Minibinder variants against NosL

This site on the bacterial nitrous oxide reductase accessory protein NosL is made mostly of loops, in which hydrophobic side chains lie among glycines, exposed backbone groups and lysines. A helical binder has to cover the greasy parts without leaving polar groups buried and unpaired.

Target sequence: MKTTPSRRVILAWLAPAAFLLAAGSGTAQAVKPGAKDKCPVCGMFVAGYPAFLAEIRFQDGFRAYFDGPKDMFRYCFEPEKYHPGRKTGDIASVHVTDYYSLEMIDGRQAFYISGSDVLGPMGNELVPVGRKDQARTFLDDHKGKSLLKFNEITLEIVNHLD

Starting binder sequence: MTHEEIRREMARRMEEFAAGRGGSFYEQYKDFRRFIRENLPEELANLFHHLYFQAVQAKQRRNPARLEEVLRNFEEQAERWEEEERERERQQ

Computed backbone of the complex, before any changes:
Amino acid sequence: MKTTPSRRVILAWLAPAAFLLAAGSGTAQAVKPGAKDKCPVCGMFVAGYPAFLAEIRFQDGFRAYFDGPKDMFRYCFEPEKYHPGRKTGDIASVHVTDYYSLEMIDGRQAFYISGSDVLGPMGNELVPVGRKDQARTFLDDHKGKSLLKFNEITLEIVNHLD
Amino acid sequence: MTHEEIRREMARRMEEFAAGRGGSFYEQYKDFRRFIRENLPEELANLFHHLYFQAVQAKQRRNPARLEEVLRNFEEQAERWEEEERERERQQ
Repeated sequence: MKTTPSRRVILAWLAPAAFLLAAGSGTAQAVKPGAKDKCPVCGMFVAGYPAFLAEIRFQDGFRAYFDGPKDMFRYCFEPEKYHPGRKTGDIASVHVTDYYSLEMIDGRQAFYISGSDVLGPMGNELVPVGRKDQARTFLDDHKGKSLLKFNEITLEIVNHLD
Repeated sequence: MTHEEIRREMARRMEEFAAGRGGSFYEQYKDFRRFIRENLPEELANLFHHLYFQAVQAKQRRNPARLEEVLRNFEEQAERWEEEERERERQQ
């Protein structure tokens, strides 16, 4: 995602050899799941649902993809249930798709709205929003019941979404 | 159900959803998902689930132009599926 050029670049511009366009190799594919990647919790192919894409990356580089934060959190609490040998303590990063920008954001820094009228691919969802002011707006606009931080989400909360 | 009946029932459900008739988004979404899983092979059920969810998103994001585009695509895919099934039946 690049909305505006770097603030100083006005005319004629930088070499096209910036990061992504000149080299081109490997960057976009490292971010997106492939057509055959399935959510380990619900079994659905995730590539068709980019607006709700979530990702967990483990310290050894292994990645798990999800069609929404609900199943991502369910996995986070019990990764060994879905991928034997994987432990919560080995998770290096979590990313979720911001509701408004549709870009991947740090899931540990995101806000999550539960109980809203916005559906994910598997029904009720924890809707992630990166900015707190937008999370408050979302809560009001979509009749959300709770605004939660990453650390406030429990398996009980996730299970009550069903 | 015949292929024609399945197509008509999918179209009816999508039309009711798009028009805002028939109750809550959640209940309509659950009903549609159940209908396609019961009546279509897995690959086709996944396709129509995906298309219906695009309509859900368009309404949730208040994008009527996108909704119209999704409805056209839904109808095109349903017509294509039905035509392919008729062709297979002729070759048997």

All structures here are predicted, and every outcome is computed from their interfaces rather than measured. Each mutant is made from, and compared with, the best design so far, called the working design. Mutations are always in the binder.

1. Tyr29Leu replaces a helix 2 tyrosine that lies against target Leu119 and Pro121 and hydrogen bonds to the Pro121 backbone. The mutation is predicted to be beneficial and is kept. Leu29 only grazes the target, but binder Glu42 and Glu43 gain salt bridges to target Lys38 and Lys36, and binder Asn46 bonds to the backbone of target Phe45. The smaller side chain may let helix 3 settle more favorably.

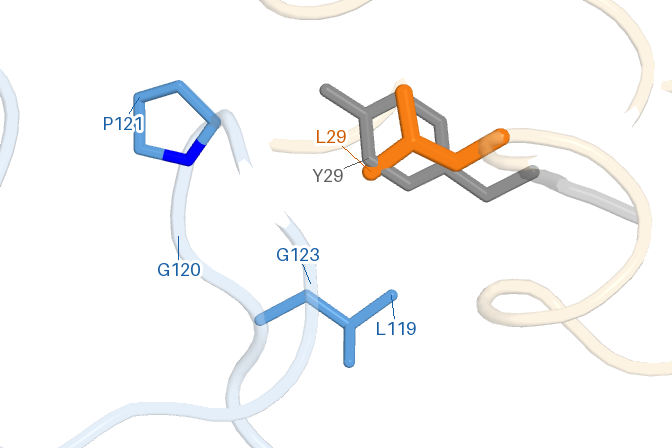
Tyr29Leu, with the old side chain in gray, the new one in orange, and target Leu119, Gly120, Pro121 and Gly123 in blue. Throughout, dashed lines are the polar contacts of just the one model drawn; the text counts only contacts that most of the models share.

2. His49Phe alters a helix 3 histidine that contacts target Met44, Tyr49 and Pro121, hydrogen bonding to Tyr49 and the Pro121 backbone. Affinity is expected to fall sharply, so the histidine stays. Phenylalanine keeps the same neighbors but can make neither bond, which probably contributes to the cost. Binder Arg33 picks up a bond to the Pro121 backbone, while the polar links to target Lys36 and Phe45 disappear.

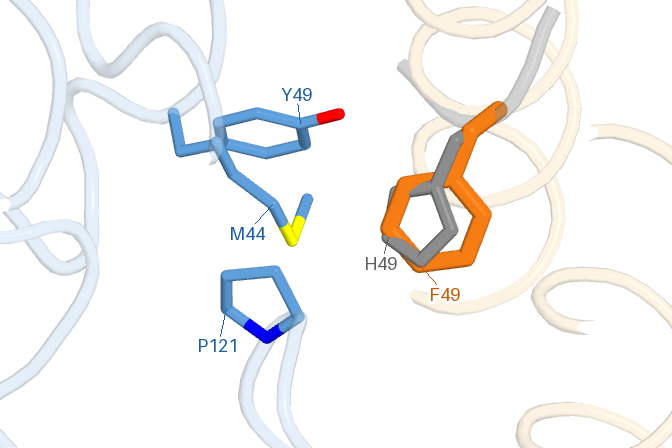
His49Phe beside target Met44, Tyr49 and Pro121.

3. Glu42Asp + Phe53Ile + Arg61Met changes three helix 3 residues. Glu42 pairs with target Lys38, Phe53 sits among target Tyr49, Phe52 and Leu119 to Pro121, and Arg61 touches target Tyr99 and bonds to its backbone. The mutant is predicted to be strongly deleterious and is dropped. It cannot be placed reliably on the target. Losing the central aromatic ring is a plausible cause, though the mutations cannot be separated.

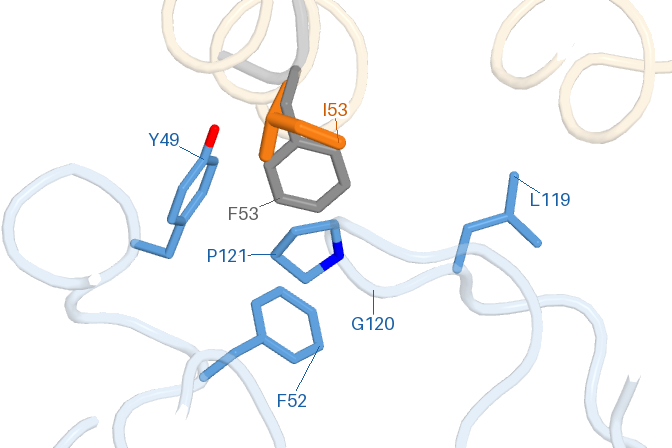
Phe53Ile laid onto the earlier design's pose, with target Tyr49, Phe52 and Leu119 to Pro121.

4. Phe25Val + Leu29Ile + Glu43Asn replaces two helix 2 residues that brush target Leu119, along with the partner of target Lys36. These mutations are predicted to destabilize the complex greatly, and none is retained. The binding arrangement is too uncertain to interpret, but beta-branched residues may weaken the helix, and asparagine cannot form a salt bridge.

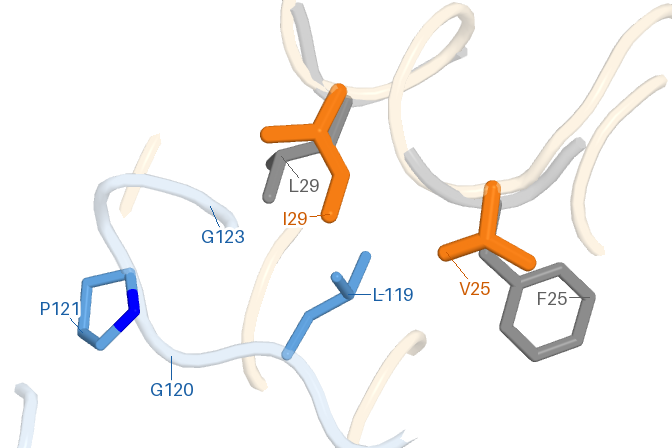
Leu29Ile and Phe25Val overlaid on the earlier pose, near target Leu119 to Pro121 and Gly123.

5. In Leu29Arg + Arg33Glu + Glu42Met, the original leucine skims the target's Leu119 loop, the arginine rests on target Met122, and the glutamate pairs with target Lys38. A large reduction in affinity is expected, leaving the working design unchanged. No dependable model of the complex emerges. New charges beside a hydrophobic loop could be responsible, as could the missing salt bridge.

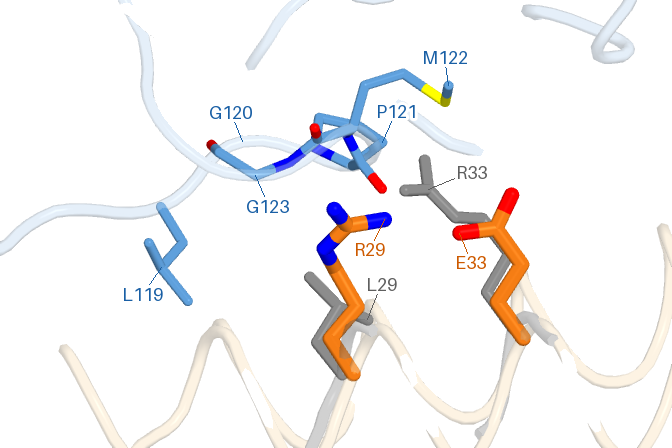
Leu29Arg and Arg33Glu superimposed on the earlier pose, beside target Leu119 to Gly123.

6. Leu44Asp + His50Pro falls within helix 3. Leu44 has no lasting target contact, whereas His50 touches and hydrogen bonds to target Gly48 and Tyr49. The pair is predicted to stabilize the complex substantially and enters the working design. Pro50 covers the same residues without hydrogen bonds, and binder Leu29 closes onto target Leu119. Proline usually strains a helix, but its compact ring may suit this close approach to a glycine. Asp44 could also contribute indirectly.

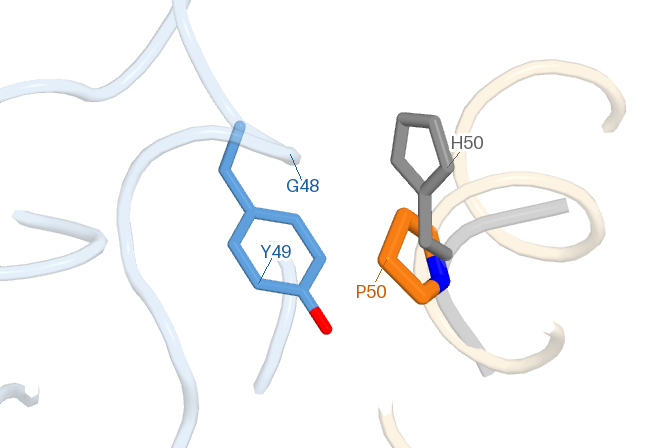
His50Pro with target Gly48 and Tyr49.

7. Val56Leu enlarges a helix 3 residue that just reaches target Leu119. The change is predicted to be neutral, and valine remains. Leu56 meets Leu119 more fully while binder Leu29 loses its hold there, so one contact may simply replace another.

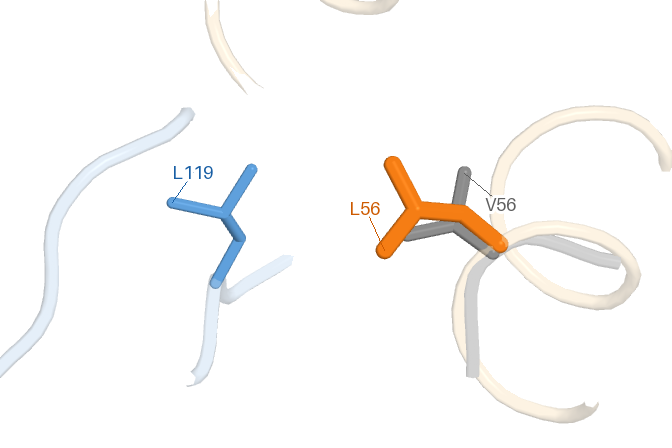
Val56Leu next to target Leu119.

8. Tyr26Leu + Gln77Glu changes a helix 2 tyrosine lying on target Leu119, Gly123 and Asn124, and a helix 4 glutamine with no steady target partner. This mutant is expected to enhance affinity, and both mutations carry forward. Leu26 keeps Leu119 and Gly123 but releases Asn124, and Glu77 gains no partner. Leucine appears sufficient for this patch, although the contacts do not explain the gain.

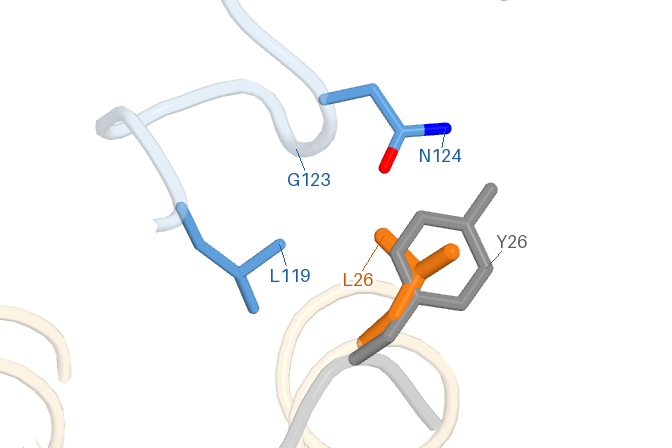
Tyr26Leu with target Leu119, Gly123 and Asn124.

9. Phe25Leu + Arg33Pro modifies helix 2, where Phe25 grazes target Leu119 and Arg33 leans on target Met122. The combination is predicted to be highly deleterious and is discarded. Leu25 remains peripheral, Pro33 loses Met122, and binder Arg61 stops packing against target Tyr99, although contacts with target Asn124 and Lys38 are added. Proline probably lacks the reach needed here and may distort the helix.

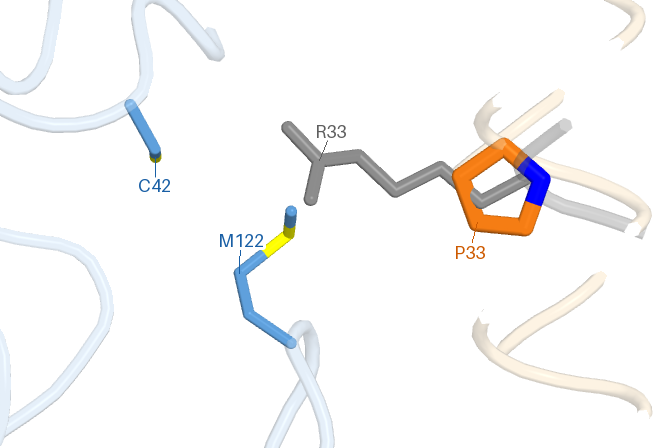
Arg33Pro near target Cys42 and Met122.

10. Phe25Trp + Arg33Trp + His49Leu changes the same neighbors of target Leu119 and Met122, plus the histidine bonded to target Tyr49 and Pro121. Little change in affinity is expected, and the working design stands. Trp25 stays marginal and Leu49 hardly reaches target Tyr49, but Trp33 spans target Met44 and Met122 and bonds to the Pro121 backbone. Its broad indole ring may compensate for the missing histidine by supplying packing and a hydrogen bond together.

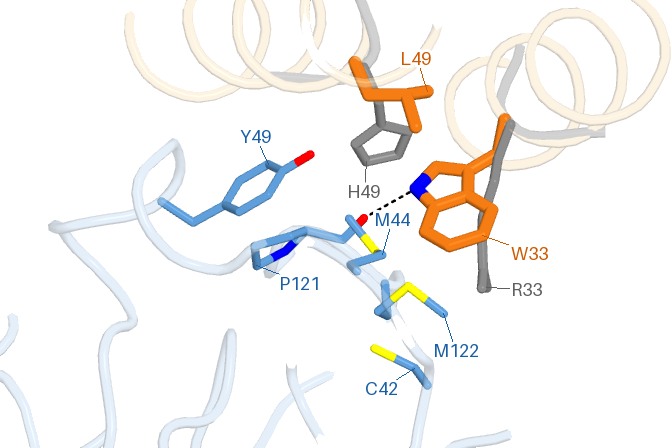
Arg33Trp and His49Leu among target Cys42, Met44, Tyr49, Pro121 and Met122.

11. Phe25Glu + Pro41Asp + Arg61Leu replaces the ring skimming target Leu119, a loop proline with no persistent target contact, and the arginine bonded to target Tyr99. The set is predicted to be beneficial and is adopted. Glu25 still only brushes Leu119, and neither Asp41 nor Leu61 holds the target. Binder Leu26 and Val56, however, now rest on target Asn124 and Leu119, respectively. The gain may reflect this indirect tightening, and the Tyr99 contact seems dispensable.

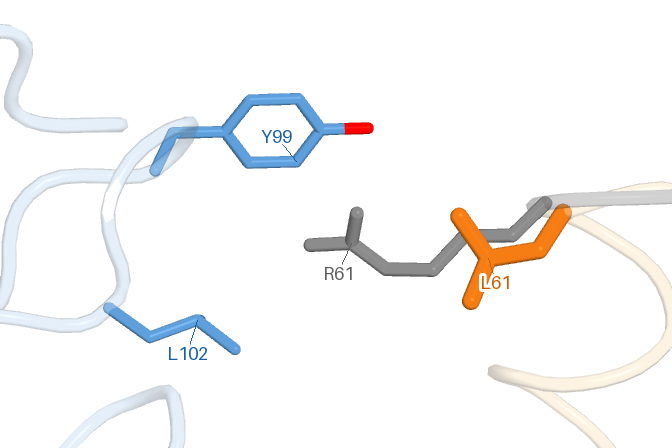
Arg61Leu with target Tyr99 and Leu102.

12. Glu25Phe + Arg33Tyr + Phe53Asn involves the glutamate near target Leu119, the arginine that touches target Met122 and now bonds to the target's Cys42 backbone, and the ring between target Tyr49, Phe52 and Pro121. Severe destabilization of the complex is predicted, so the mutant is set aside. Its placement on the target is uncertain. As with mutant 3, removal of Phe53 is the leading suspect, though neither isolates it.

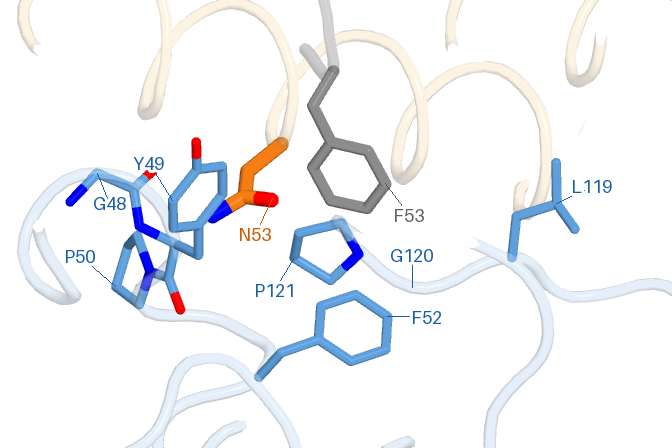
Phe53Asn laid onto the earlier pose, among target residues including Tyr49, Phe52, Leu119 and Pro121.

13. Leu26Ile + Arg33Phe + Asn46Ile spans both interface helices. Leu26 contacts target Leu119, Gly123 and Asn124, while Arg33 and Asn46 bond to the backbones of target Cys42 and Phe45. The mutant is expected to reduce affinity markedly and is not kept. Ile26 retains its neighbors, Phe33 meets target Met44 and Met122, and Ile46 touches Phe45, but both hydrogen bonds vanish and the binder shifts. Those bonds may help fix its position in a way that packing does not.

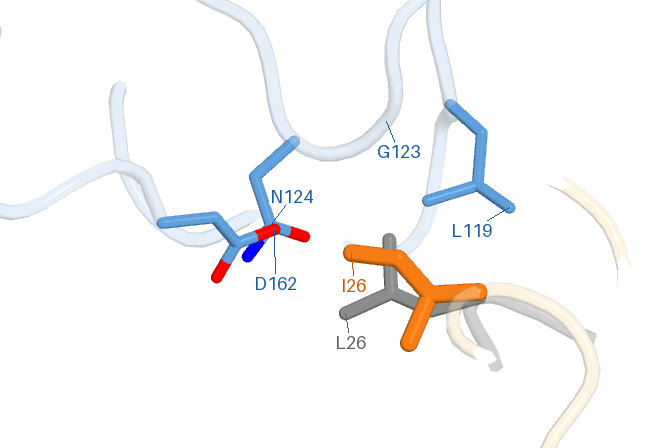
Leu26Ile with target Leu119, Gly123, Asn124 and Asp162.

14. Glu43Met removes the charge from a helix 3 residue that pairs with target Lys36 and touches target Phe45. The predicted effect is neutral, so glutamate is retained. Methionine lies against both residues, and its nonpolar contact may offset the lost salt bridge.

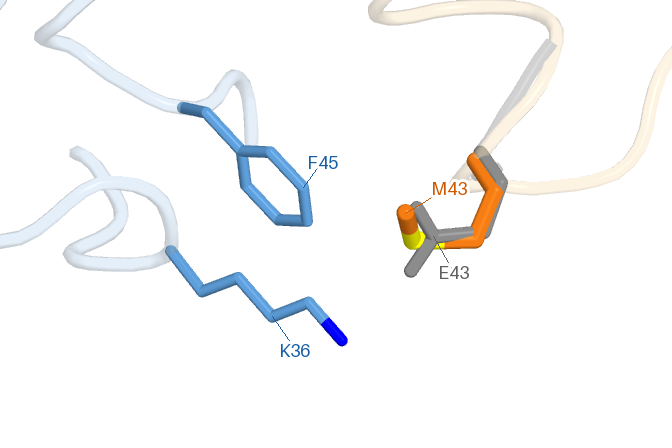
Glu43Met beside target Lys36 and Phe45.

15. Asn46Gln lengthens the helix 3 amide that contacts target Phe45 and bonds to its backbone. The complex is predicted to be about as stable as before, and asparagine stays. Gln46 adds a backbone bond to target Gly43 and contact with target Met44, but binder Glu42 and Glu43 lose their packing against Phe45. These effects probably cancel.

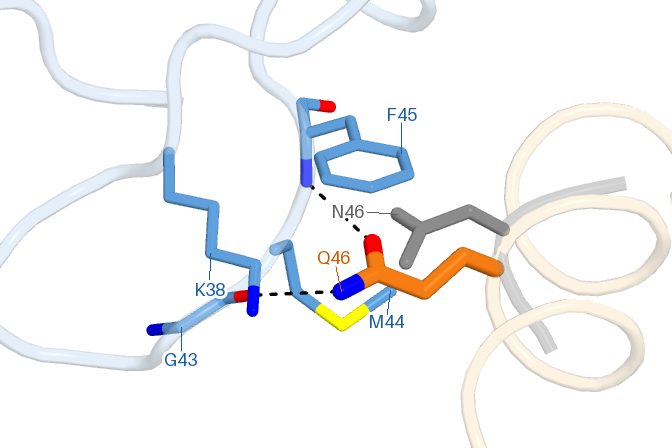
Asn46Gln with target Lys38, Gly43, Met44 and Phe45.

The best design overall is mutant 11, which is predicted to form a far more stable complex than the start. It carries Phe25Glu + Tyr26Leu + Tyr29Leu + Pro41Asp + Leu44Asp + His50Pro + Arg61Leu + Gln77Glu.

Final binder sequence: MTHEEIRREMARRMEEFAAGRGGSELEQLKDFRRFIRENLDEEDANLFHPLYFQAVQAKQLRNPARLEEVLRNFEEEAERWEEEERERERQQ

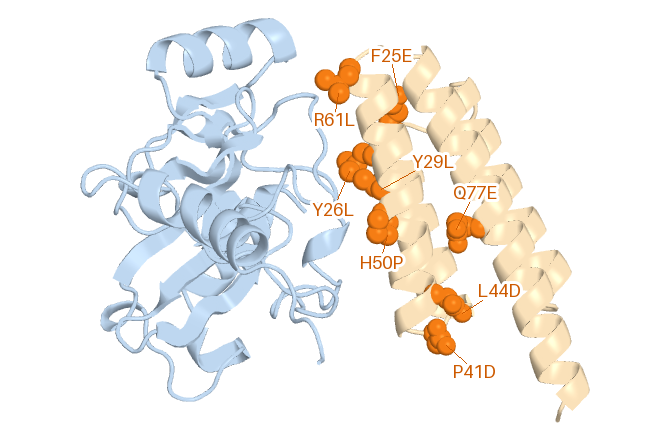
The final complex, with the target in pale blue, the binder in pale orange, and side chains that differ from the start as orange spheres.

Against NosL, the predictions favor a hydrophobic center with a polar rim. Binder Phe53 supplies an aromatic ring between target Tyr49, Phe52 and the Leu119 loop. Binder Leu26, Leu29 and Val56 surround Leu119 with modest aliphatic side chains, while binder Gln60 reaches target Val118. Compact Pro50 in the binder, favored together with Asp44, covers target Gly48.

Around this center, the models favor hydrogen bond donors at binder positions 33, 46 and 49 to meet the target's loop backbones. Position 46 accepts either asparagine or glutamine. Binder Glu42 and Glu43 match the target's lysines, although methionine serves about as well at 43.

The predictions argue against phenylalanine at binder position 49, where leucine is tolerated in a mutant that also has tryptophans at 25 and 33. On the less direct evidence of combined mutations, they also disfavor replacing Phe53, putting proline at 33, or stripping the donors from 33 and 46 together.